Target, a putative RNA-binding Zn ribbon-like protein from Nonomuraea: MVHIAVAFANTVRASTGDALATAAGLTAWLRERRAELEVRLEEADLLAIGDEEAAAARRARDAVRALMGGEDGTDEHVRALNDAVRAAPRWRELAWGEPPSVTARSARPPVLAAVAEVAEQAILLVSGPDRDHVRPCGAPGCVQFFLKEHPRREWCSTGCGNRVRVARHYARTKGA

Starting minibinder: NASDDDIKQAIKLAVDIADSGDELERLYREIVEKKAKTPELREAAELYRELAKPVFEKKVRERAAQ

The two are predicted to dock like this:
């Protein structure tokens, strides 16, 4: 299970570009992730996503990436992330069902509240106990981040690890 | 690219004006034929179609309940 803030940061990929470049991209990403959120997103909410919402999501995502990657301009990135949370203030409501459940509500559109929730999860990750375990992938050319849950984990995925191992093997056998 | 938003707006309009699921499907096919010229746009169109179906069905249920 990939932490939602890490998944959000990883919507930029070297091979395929920016998954949040379009309204459809943000729509697909939120549709895939909505079960992980306290904000409820119905189909009508997802269908209402436009270019402005995608741009807001990209601004928040870029700030998350800059902080995870240790980029210059920390104050600017912190401000951008805090602004994303502030743009759609949320509160929890209890629903008494079988079992009881929680939803997050906002006076702002549900899609902006969902982006605010993801931004808040990023805040909690980079300021919390796992902050030093959020790492950029070490594979050449990879722009992904991962949560280093094991001391030996060096890559964001098995694919990046295999790519490096194959390259190292080829270099060694050429020298023979 | 404005084409992704064009497709979405056309599908939203189709949900608003269609009187039946068959009419909605016909309008969807016209939208794809005229607007979804790349694989990326066809993927976007399919996403919006999937989201539009339950929105349309809810409208029909609410209308019938009145």
């Amino acid at each position: 299970m990939v932490h939602i803030a890490v998944a959000f940061a990883n919507t930029v990929r070297a091979s395929t570009g920016d998954a949040l470049a379009t309204a459809a991209g943000l729509t697909a990403w939120l549709r895939e992730r909505r079960a992980e959120l306290e904000v409820r997103l119905e189909e009508a909410d997802l269908l209402a996503i436009g270019d402005e919402e995608a741009a807001a999501a990209r601004r928040a995502r870029d700030a998350v990436r800059a902080l995870m990657g240790g980029e210059d301009g920390t104050d600017e990135h912190v401000r951008a992330l805090n602004d994303a949370v502030r743009a759609a203030p949320r509160w929890r409501e209890l629903a008494w069902g079988e079992p009881p459940s929680v939803t997050a509500r906002s006076a702002r559109p549900p899609v902006l509240a969902a982006v605010a929730e993801v931004a808040e999860q990023a805040i909690l990750l980079v300021s919390g106990p796992d902050r030093d375990h959020v790492r950029p992938c070490g594979a050449p050319g990879c722009v992904q981040f991962f949560l280093k849950e094991h001391p030996r984990r060096e890559w964001c995925s098995t694919g990046c690890g295999n790519r490096v191992r194959v390259a190292r093997h080829y270099a060694r056998t050429k020298g023979a | 690219n404005a084409s992704d938003d064009d497709i979405k707006q056309a599908i939203k309009l189709a949900v608003d004006i269609a009187d039946s699921g068959d009419e909605l499907e016909r309008l969807y096919r016209e939208i794809v034929e005229k607007k979804a010229k790349t694989p990326e746009l066809r993927e976007a169109a399919e996403l919006y179609r999937e989201l539009a179906k339950p929105v349309f069905e809810k409208k029909v249920r609410e209308r019938a309940a009145q």

All structures and binding effects described here were predicted by computation, and none was measured.

## Round 1: Leu47Asp

The Leu47Asp variant's predicted grip on the target was looser than that of the starting design, which remained the current lead. The binder's Leu47, in helix 3, had rested against target Ala24, Thr27, Ala28 and Arg31, but the variant could not be placed reliably. Aspartate is short and charged, and probably suited this methyl-rich patch poorly despite the arginine nearby.

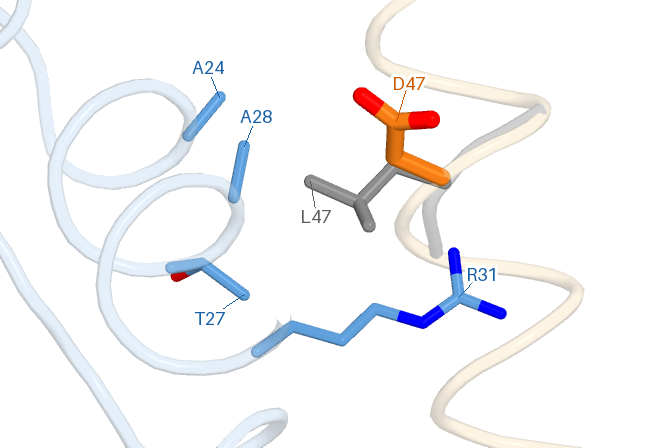
Leu47Asp laid onto the earlier pose, with the old side chain in gray, the new one in orange, and target Ala24, Thr27, Ala28 and Arg31 in blue. Each close-up shows one of several predicted models, with close polar atoms joined by dashes; some don't hold up in repeat predictions, and the text doesn't count them.

## Round 2: Asp4Ile + Lys12Gln

Introduced into the current lead, Asp4Ile + Lys12Gln produced a loss in predicted binding and was dropped. In binder helix 1, Asp4 had hydrogen-bonded to the backbone of target Ala24, and Lys12 had lain against target Leu47. The new contacts were uncertain. An isoleucine side chain cannot make that hydrogen bond and glutamine offers less hydrocarbon than lysine, so either replacement could have contributed.

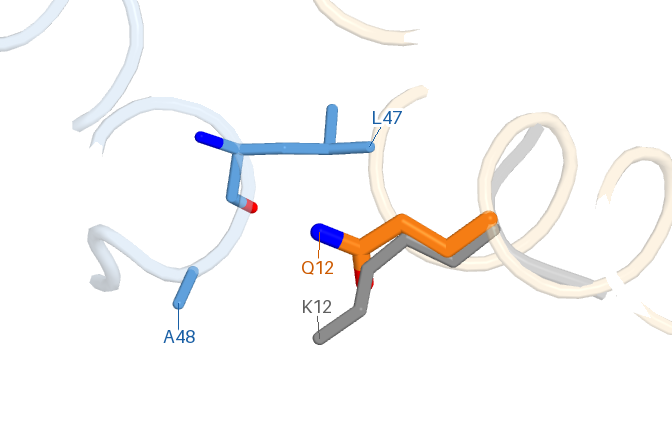
Lys12Gln overlaid on the earlier pose, beside target Leu47 and Ala48.

## Round 3: Lys8Met

In simulations of the complex, the Lys8Met variant was predicted to bind less favorably than the current lead, and it was set aside. Lys8, in binder helix 1, had touched target Leu47 and donated a hydrogen bond to the backbone of target Ile49. No dependable arrangement emerged for the variant. Methionine has a similar reach but no donor group, which suggested that the polar tip mattered.

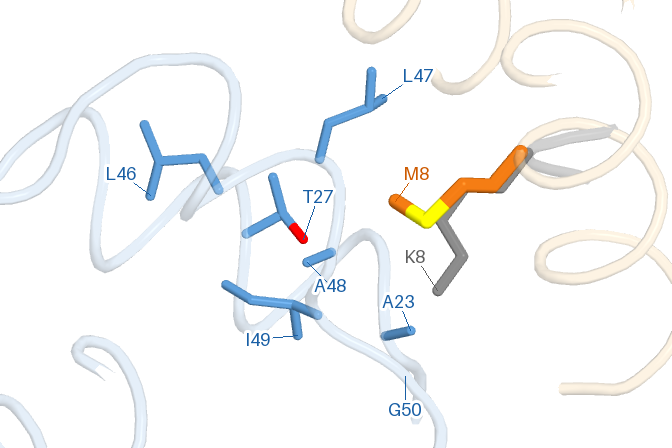
Lys8Met superimposed on the earlier pose, among target residues including Leu47, Ala48, Ile49 and Gly50.

## Round 4: Lys12Leu + Tyr48Leu

Judged against the current lead, Lys12Leu + Tyr48Leu conferred diminished predicted binding and was not kept. Both original residues had contacted target Leu47, and Tyr48, in binder helix 3, had also met target Ala24 and hydrogen-bonded to its backbone. The variant's placement was unresolved. Losing the tyrosine's ring and hydroxyl was a plausible cause, though it could not be separated from the change at position 12.

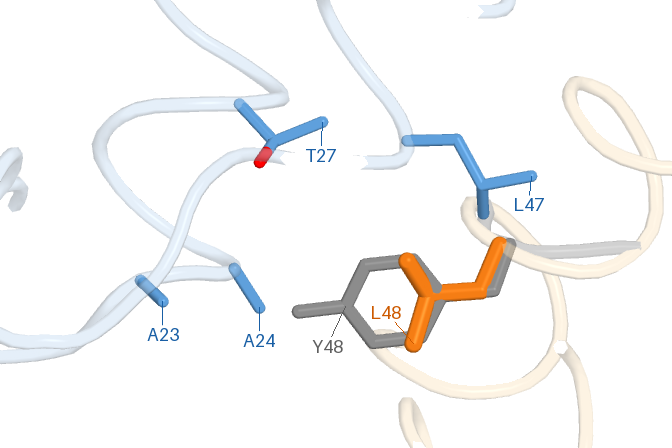
Tyr48Leu with target Ala23, Ala24, Thr27 and Leu47.

## Round 5: Leu47Gln + Glu50Tyr

With Leu47Gln + Glu50Tyr, the modelled grip was looser than before, and the current lead stood. Binder Glu50 had formed a salt bridge from helix 3 to target Arg31, next to the patch covered by binder Leu47. The variant gave no trustworthy contacts. Tyrosine removed the negative charge and glutamine made a nonpolar position polar, and either might have explained the loss.

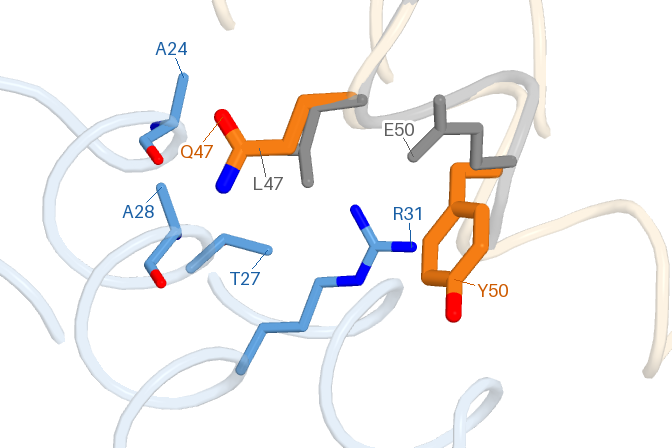
Leu47Gln + Glu50Tyr laid onto the earlier pose, facing target Ala24, Thr27, Ala28 and Arg31.

## Round 6: Lys8Arg + Leu47Met

Introduced into the current lead, Lys8Arg + Leu47Met produced a gain in predicted binding, and both replacements were carried forward. Binder Arg8 kept lysine's contacts while adding a hydrogen bond to the backbone of target Leu47 and packing against target Ile49. Binder Met47 still covered target Ala24, Thr27 and Ala28 but no longer met Arg31.

Arginine's broad guanidinium group can donate to neighboring backbone carbonyls at once, making it a plausible source of the gain. This round alone could not divide the credit.

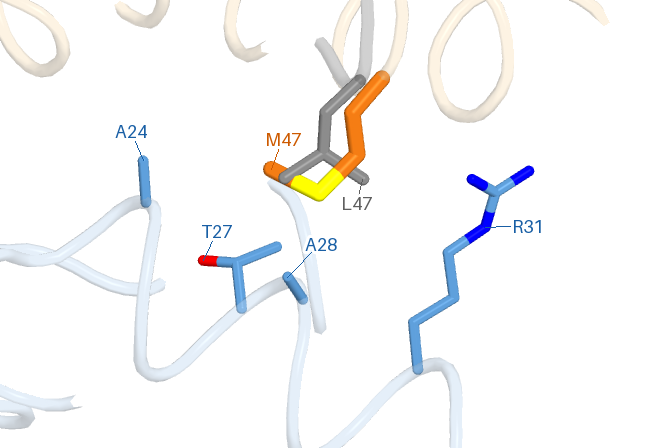
Leu47Met beside target Ala24, Thr27, Ala28 and Arg31.

## Round 7: Glu50Ala + Pro54Ala

In simulations, the Glu50Ala + Pro54Ala variant was predicted to bind far less favorably than the current lead, and it was discarded. Along binder helix 3, Glu50 had paired with target Arg31, and Pro54 had leaned on target Glu43. The altered binder could not be positioned with confidence. Alanine cannot form a salt bridge and offers less surface than proline, so both contacts may have suffered.

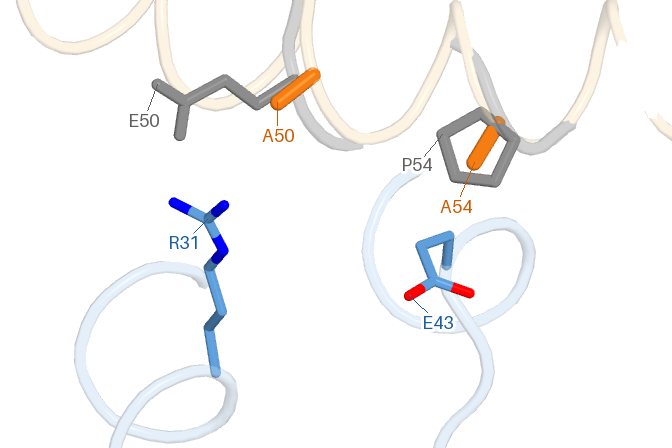
Glu50Ala + Pro54Ala overlaid on the earlier pose, with target Arg31 and Glu43.

## Round 8: Asp4Met + Pro54His

Compared with the current lead, Asp4Met + Pro54His conferred greatly diminished predicted binding and went no further. How the variant sat on the target was unclear. Methionine was probably a poor stand-in for binder Asp4 as a hydrogen-bond acceptor at the backbone of target Ala24, and histidine may have been too bulky where proline had met target Glu43. Neither was tested alone.

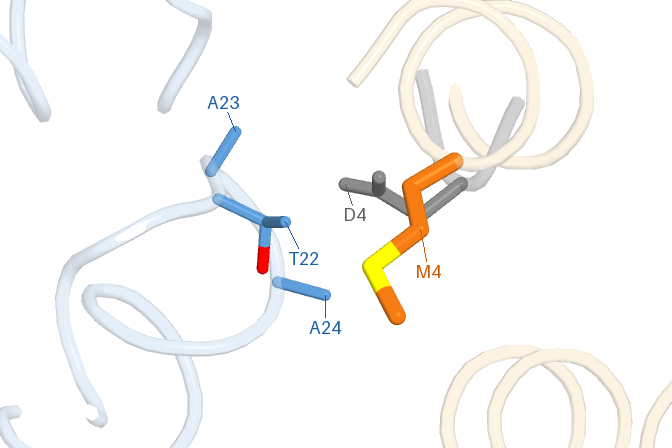
Asp4Met superimposed on the earlier pose, near target Thr22, Ala23 and Ala24.

## Round 9: Leu51Asp + Ala52Phe

The Leu51Asp + Ala52Phe variant's computed grip was much looser than before, so the current lead was retained. In binder helix 3, Leu51 had nestled against target Glu43 and Leu46, while Ala52 had only grazed target Leu47. No reliable complex was obtained. Aspartate would have traded nonpolar packing for a like charge near target Glu43, and phenylalanine may have crowded the space that alanine occupied.

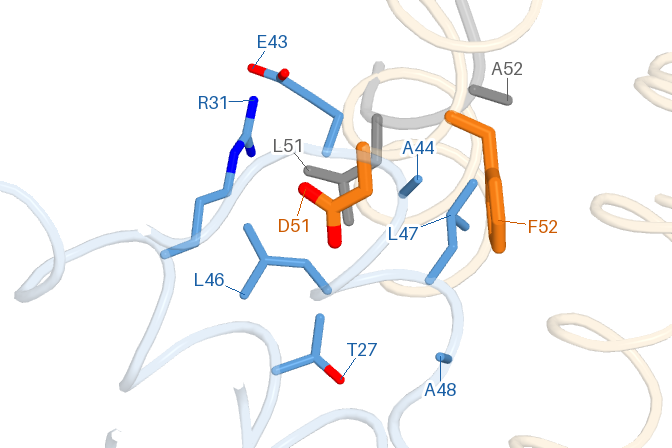
Leu51Asp + Ala52Phe laid onto the earlier pose, with target residues including Glu43, Leu46 and Leu47.

## Round 10: Met47Leu

Introduced into the current lead, Met47Leu produced a gain in predicted binding and was kept. The restored leucine touched target Ala24, Thr27 and Ala28 just as methionine had, so these contacts did not explain the gain. Leucine is less flexible and may have cost less to hold in place. Elsewhere, binder Asp5 no longer sat close to the like-charged target Asp51.

The current lead now differed from the start only by Lys8Arg, which pointed to the arginine as the helpful replacement in round 6.

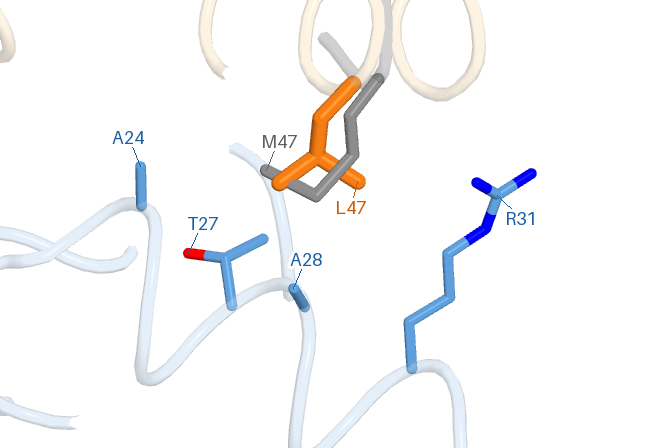
Met47Leu with target Ala24, Thr27, Ala28 and Arg31.

## Round 11: Glu50Asp + Ala52Val

In the modelled complex, the Glu50Asp + Ala52Val variant was expected to bind far less favorably than the current lead, and it was dropped. Its contacts could not be established. Aspartate kept the charge of binder Glu50 but may have been too short to reach target Arg31. Valine, bulkier and less suited to a helix than alanine, could also have disturbed binder helix 3 near target Leu47.

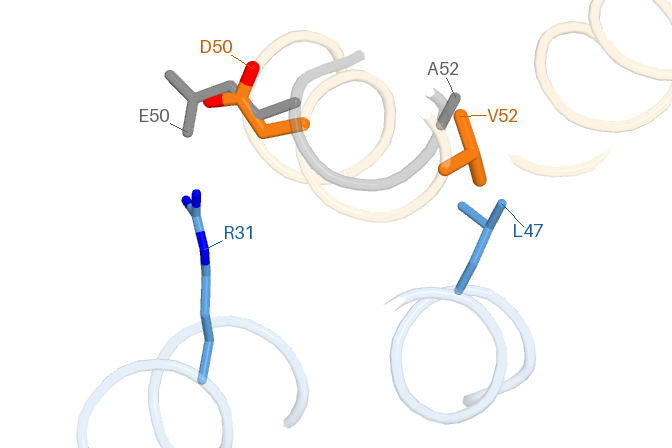
Glu50Asp + Ala52Val overlaid on the earlier pose, beside target Arg31 and Leu47.

## Round 12: Leu47His

Judged against the current lead, Leu47His conferred sharply diminished predicted binding, and leucine stayed. Leucine had covered target Ala24, Thr27 and Ala28, whereas the histidine variant found no convincing placement. A rigid, polar ring probably matched these small side chains poorly, in line with the result for aspartate here.

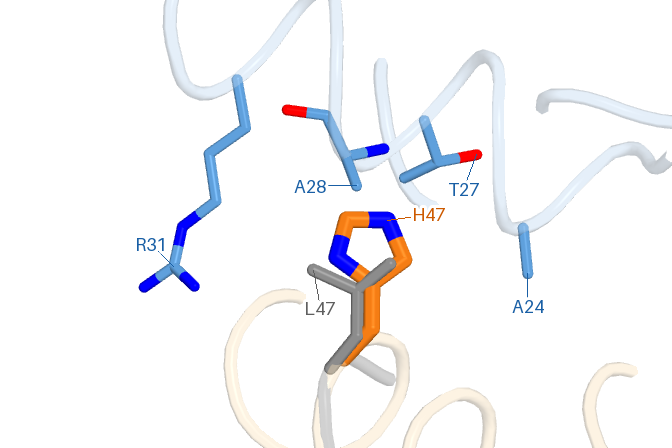
Leu47His superimposed on the earlier pose, facing target Ala24, Thr27, Ala28 and Arg31.

## Round 13: Asn1Ser + Lys12Arg

The Asn1Ser + Lys12Arg variant's predicted grip was tighter than before, and it became the current lead. Binder Arg12 kept lysine's contact with target Leu47 and extended to Ala48. Binder position 1, in a loop, made no lasting contact with the target as either asparagine or serine.

The wider packing made arginine the likelier contributor, although no variant isolated it. The gain came even though binder Asp5 again lay near the negative charge of target Asp51.

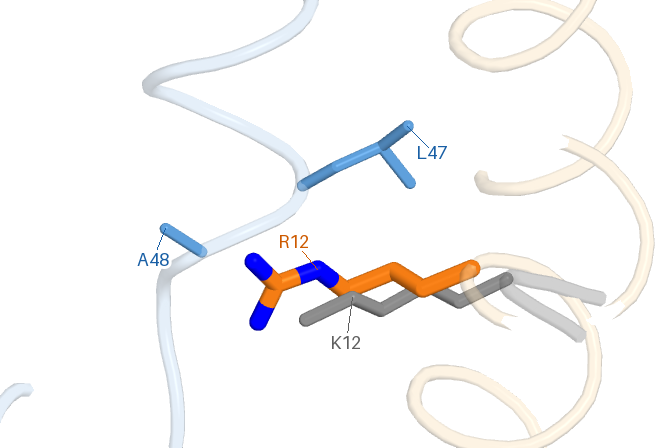
Lys12Arg next to target Leu47 and Ala48.

## Round 14: Pro54Ala

Introduced into the current lead, Pro54Ala produced a loss in computed binding and was not kept. Alanine still touched target Glu43, so no vanished contact accounted for the result. Proline's ring may have fitted more fully or helped shape binder helix 3. The loss was milder than in round 7, hinting that Glu50Ala had added to the damage there, though the backgrounds differed.

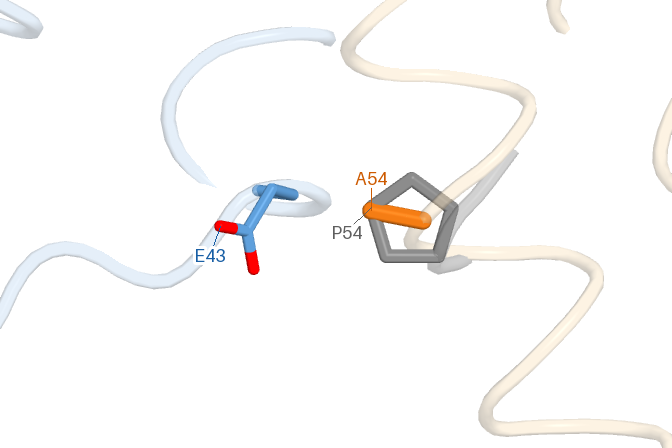
Pro54Ala beside target Glu43.

## Round 15: Ala52Asp

In simulations, the Ala52Asp variant was predicted to bind far less favorably than the current lead, and it was rejected. Binder Ala52 had merely brushed target Leu47, and the variant's position on the target was uncertain. Such a light contact did not explain so large a loss. A carboxylate may have been costly beside the nonpolar leucine, or may have upset the binder's own packing.

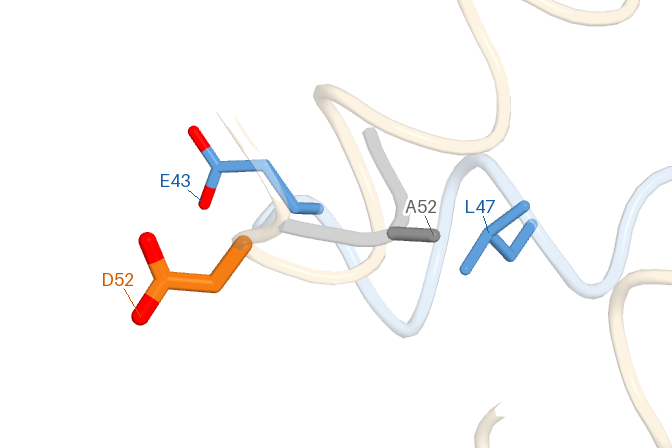
Ala52Asp laid onto the earlier pose, near target Glu43 and Leu47.

## The best design and what the target favored

The best design was the one from round 13, carrying Asn1Ser + Lys8Arg + Lys12Arg. It was predicted to bind far better than the start, and its interface was modelled with confidence.

Final sequence: SASDDDIRQAIRLAVDIADSGDELERLYREIVEKKAKTPELREAAELYRELAKPVFEKKVRERAAQ

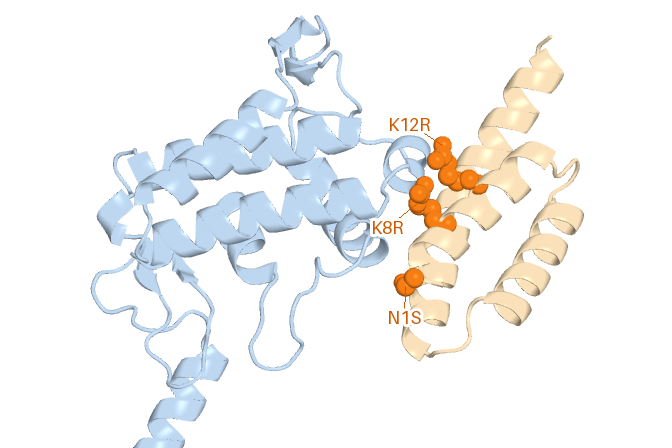
The whole final complex, with the target in pale blue, the binder in pale orange and the side chains changed by Asn1Ser + Lys8Arg + Lys12Arg as orange spheres.

On binder helix 1, the predictions favored long side chains able both to pack and to donate hydrogen bonds. Arginine at position 8 had the clearest support, bonding to the backbone of target Leu47 and Ile49. Arginine at 12, lying across target Leu47 and Ala48, probably helped too. Binder Asp4 hydrogen-bonded to the backbone of target Ala23 and Ala24, suggesting a need for a short acceptor, although it was only replaced alongside other residues.

On binder helix 3, the predictions favored leucine at 47 for the patch of target Ala24, Thr27 and Ala28, proline over alanine at 54 against target Glu43, and a small, uncharged residue at 52. The best design also retained Tyr48 against target Ala24 and Leu47, Glu50 paired with target Arg31, and Leu51 against target Glu43, Leu46 and Leu47, each tested only in double replacements. Binder Val55 met target Glu43 and Ala44, and binder Lys58 formed a salt bridge with target Glu42, but neither was varied.

The predictions argued most directly against polar or charged residues at binder position 47, aspartate at 52, and removing the hydrogen-bond donor at 8. Less directly, they argued against nonpolar residues at 4, losing the tyrosine at 48, shortening or neutralizing Glu50, a negative charge at 51, and added bulk at 52.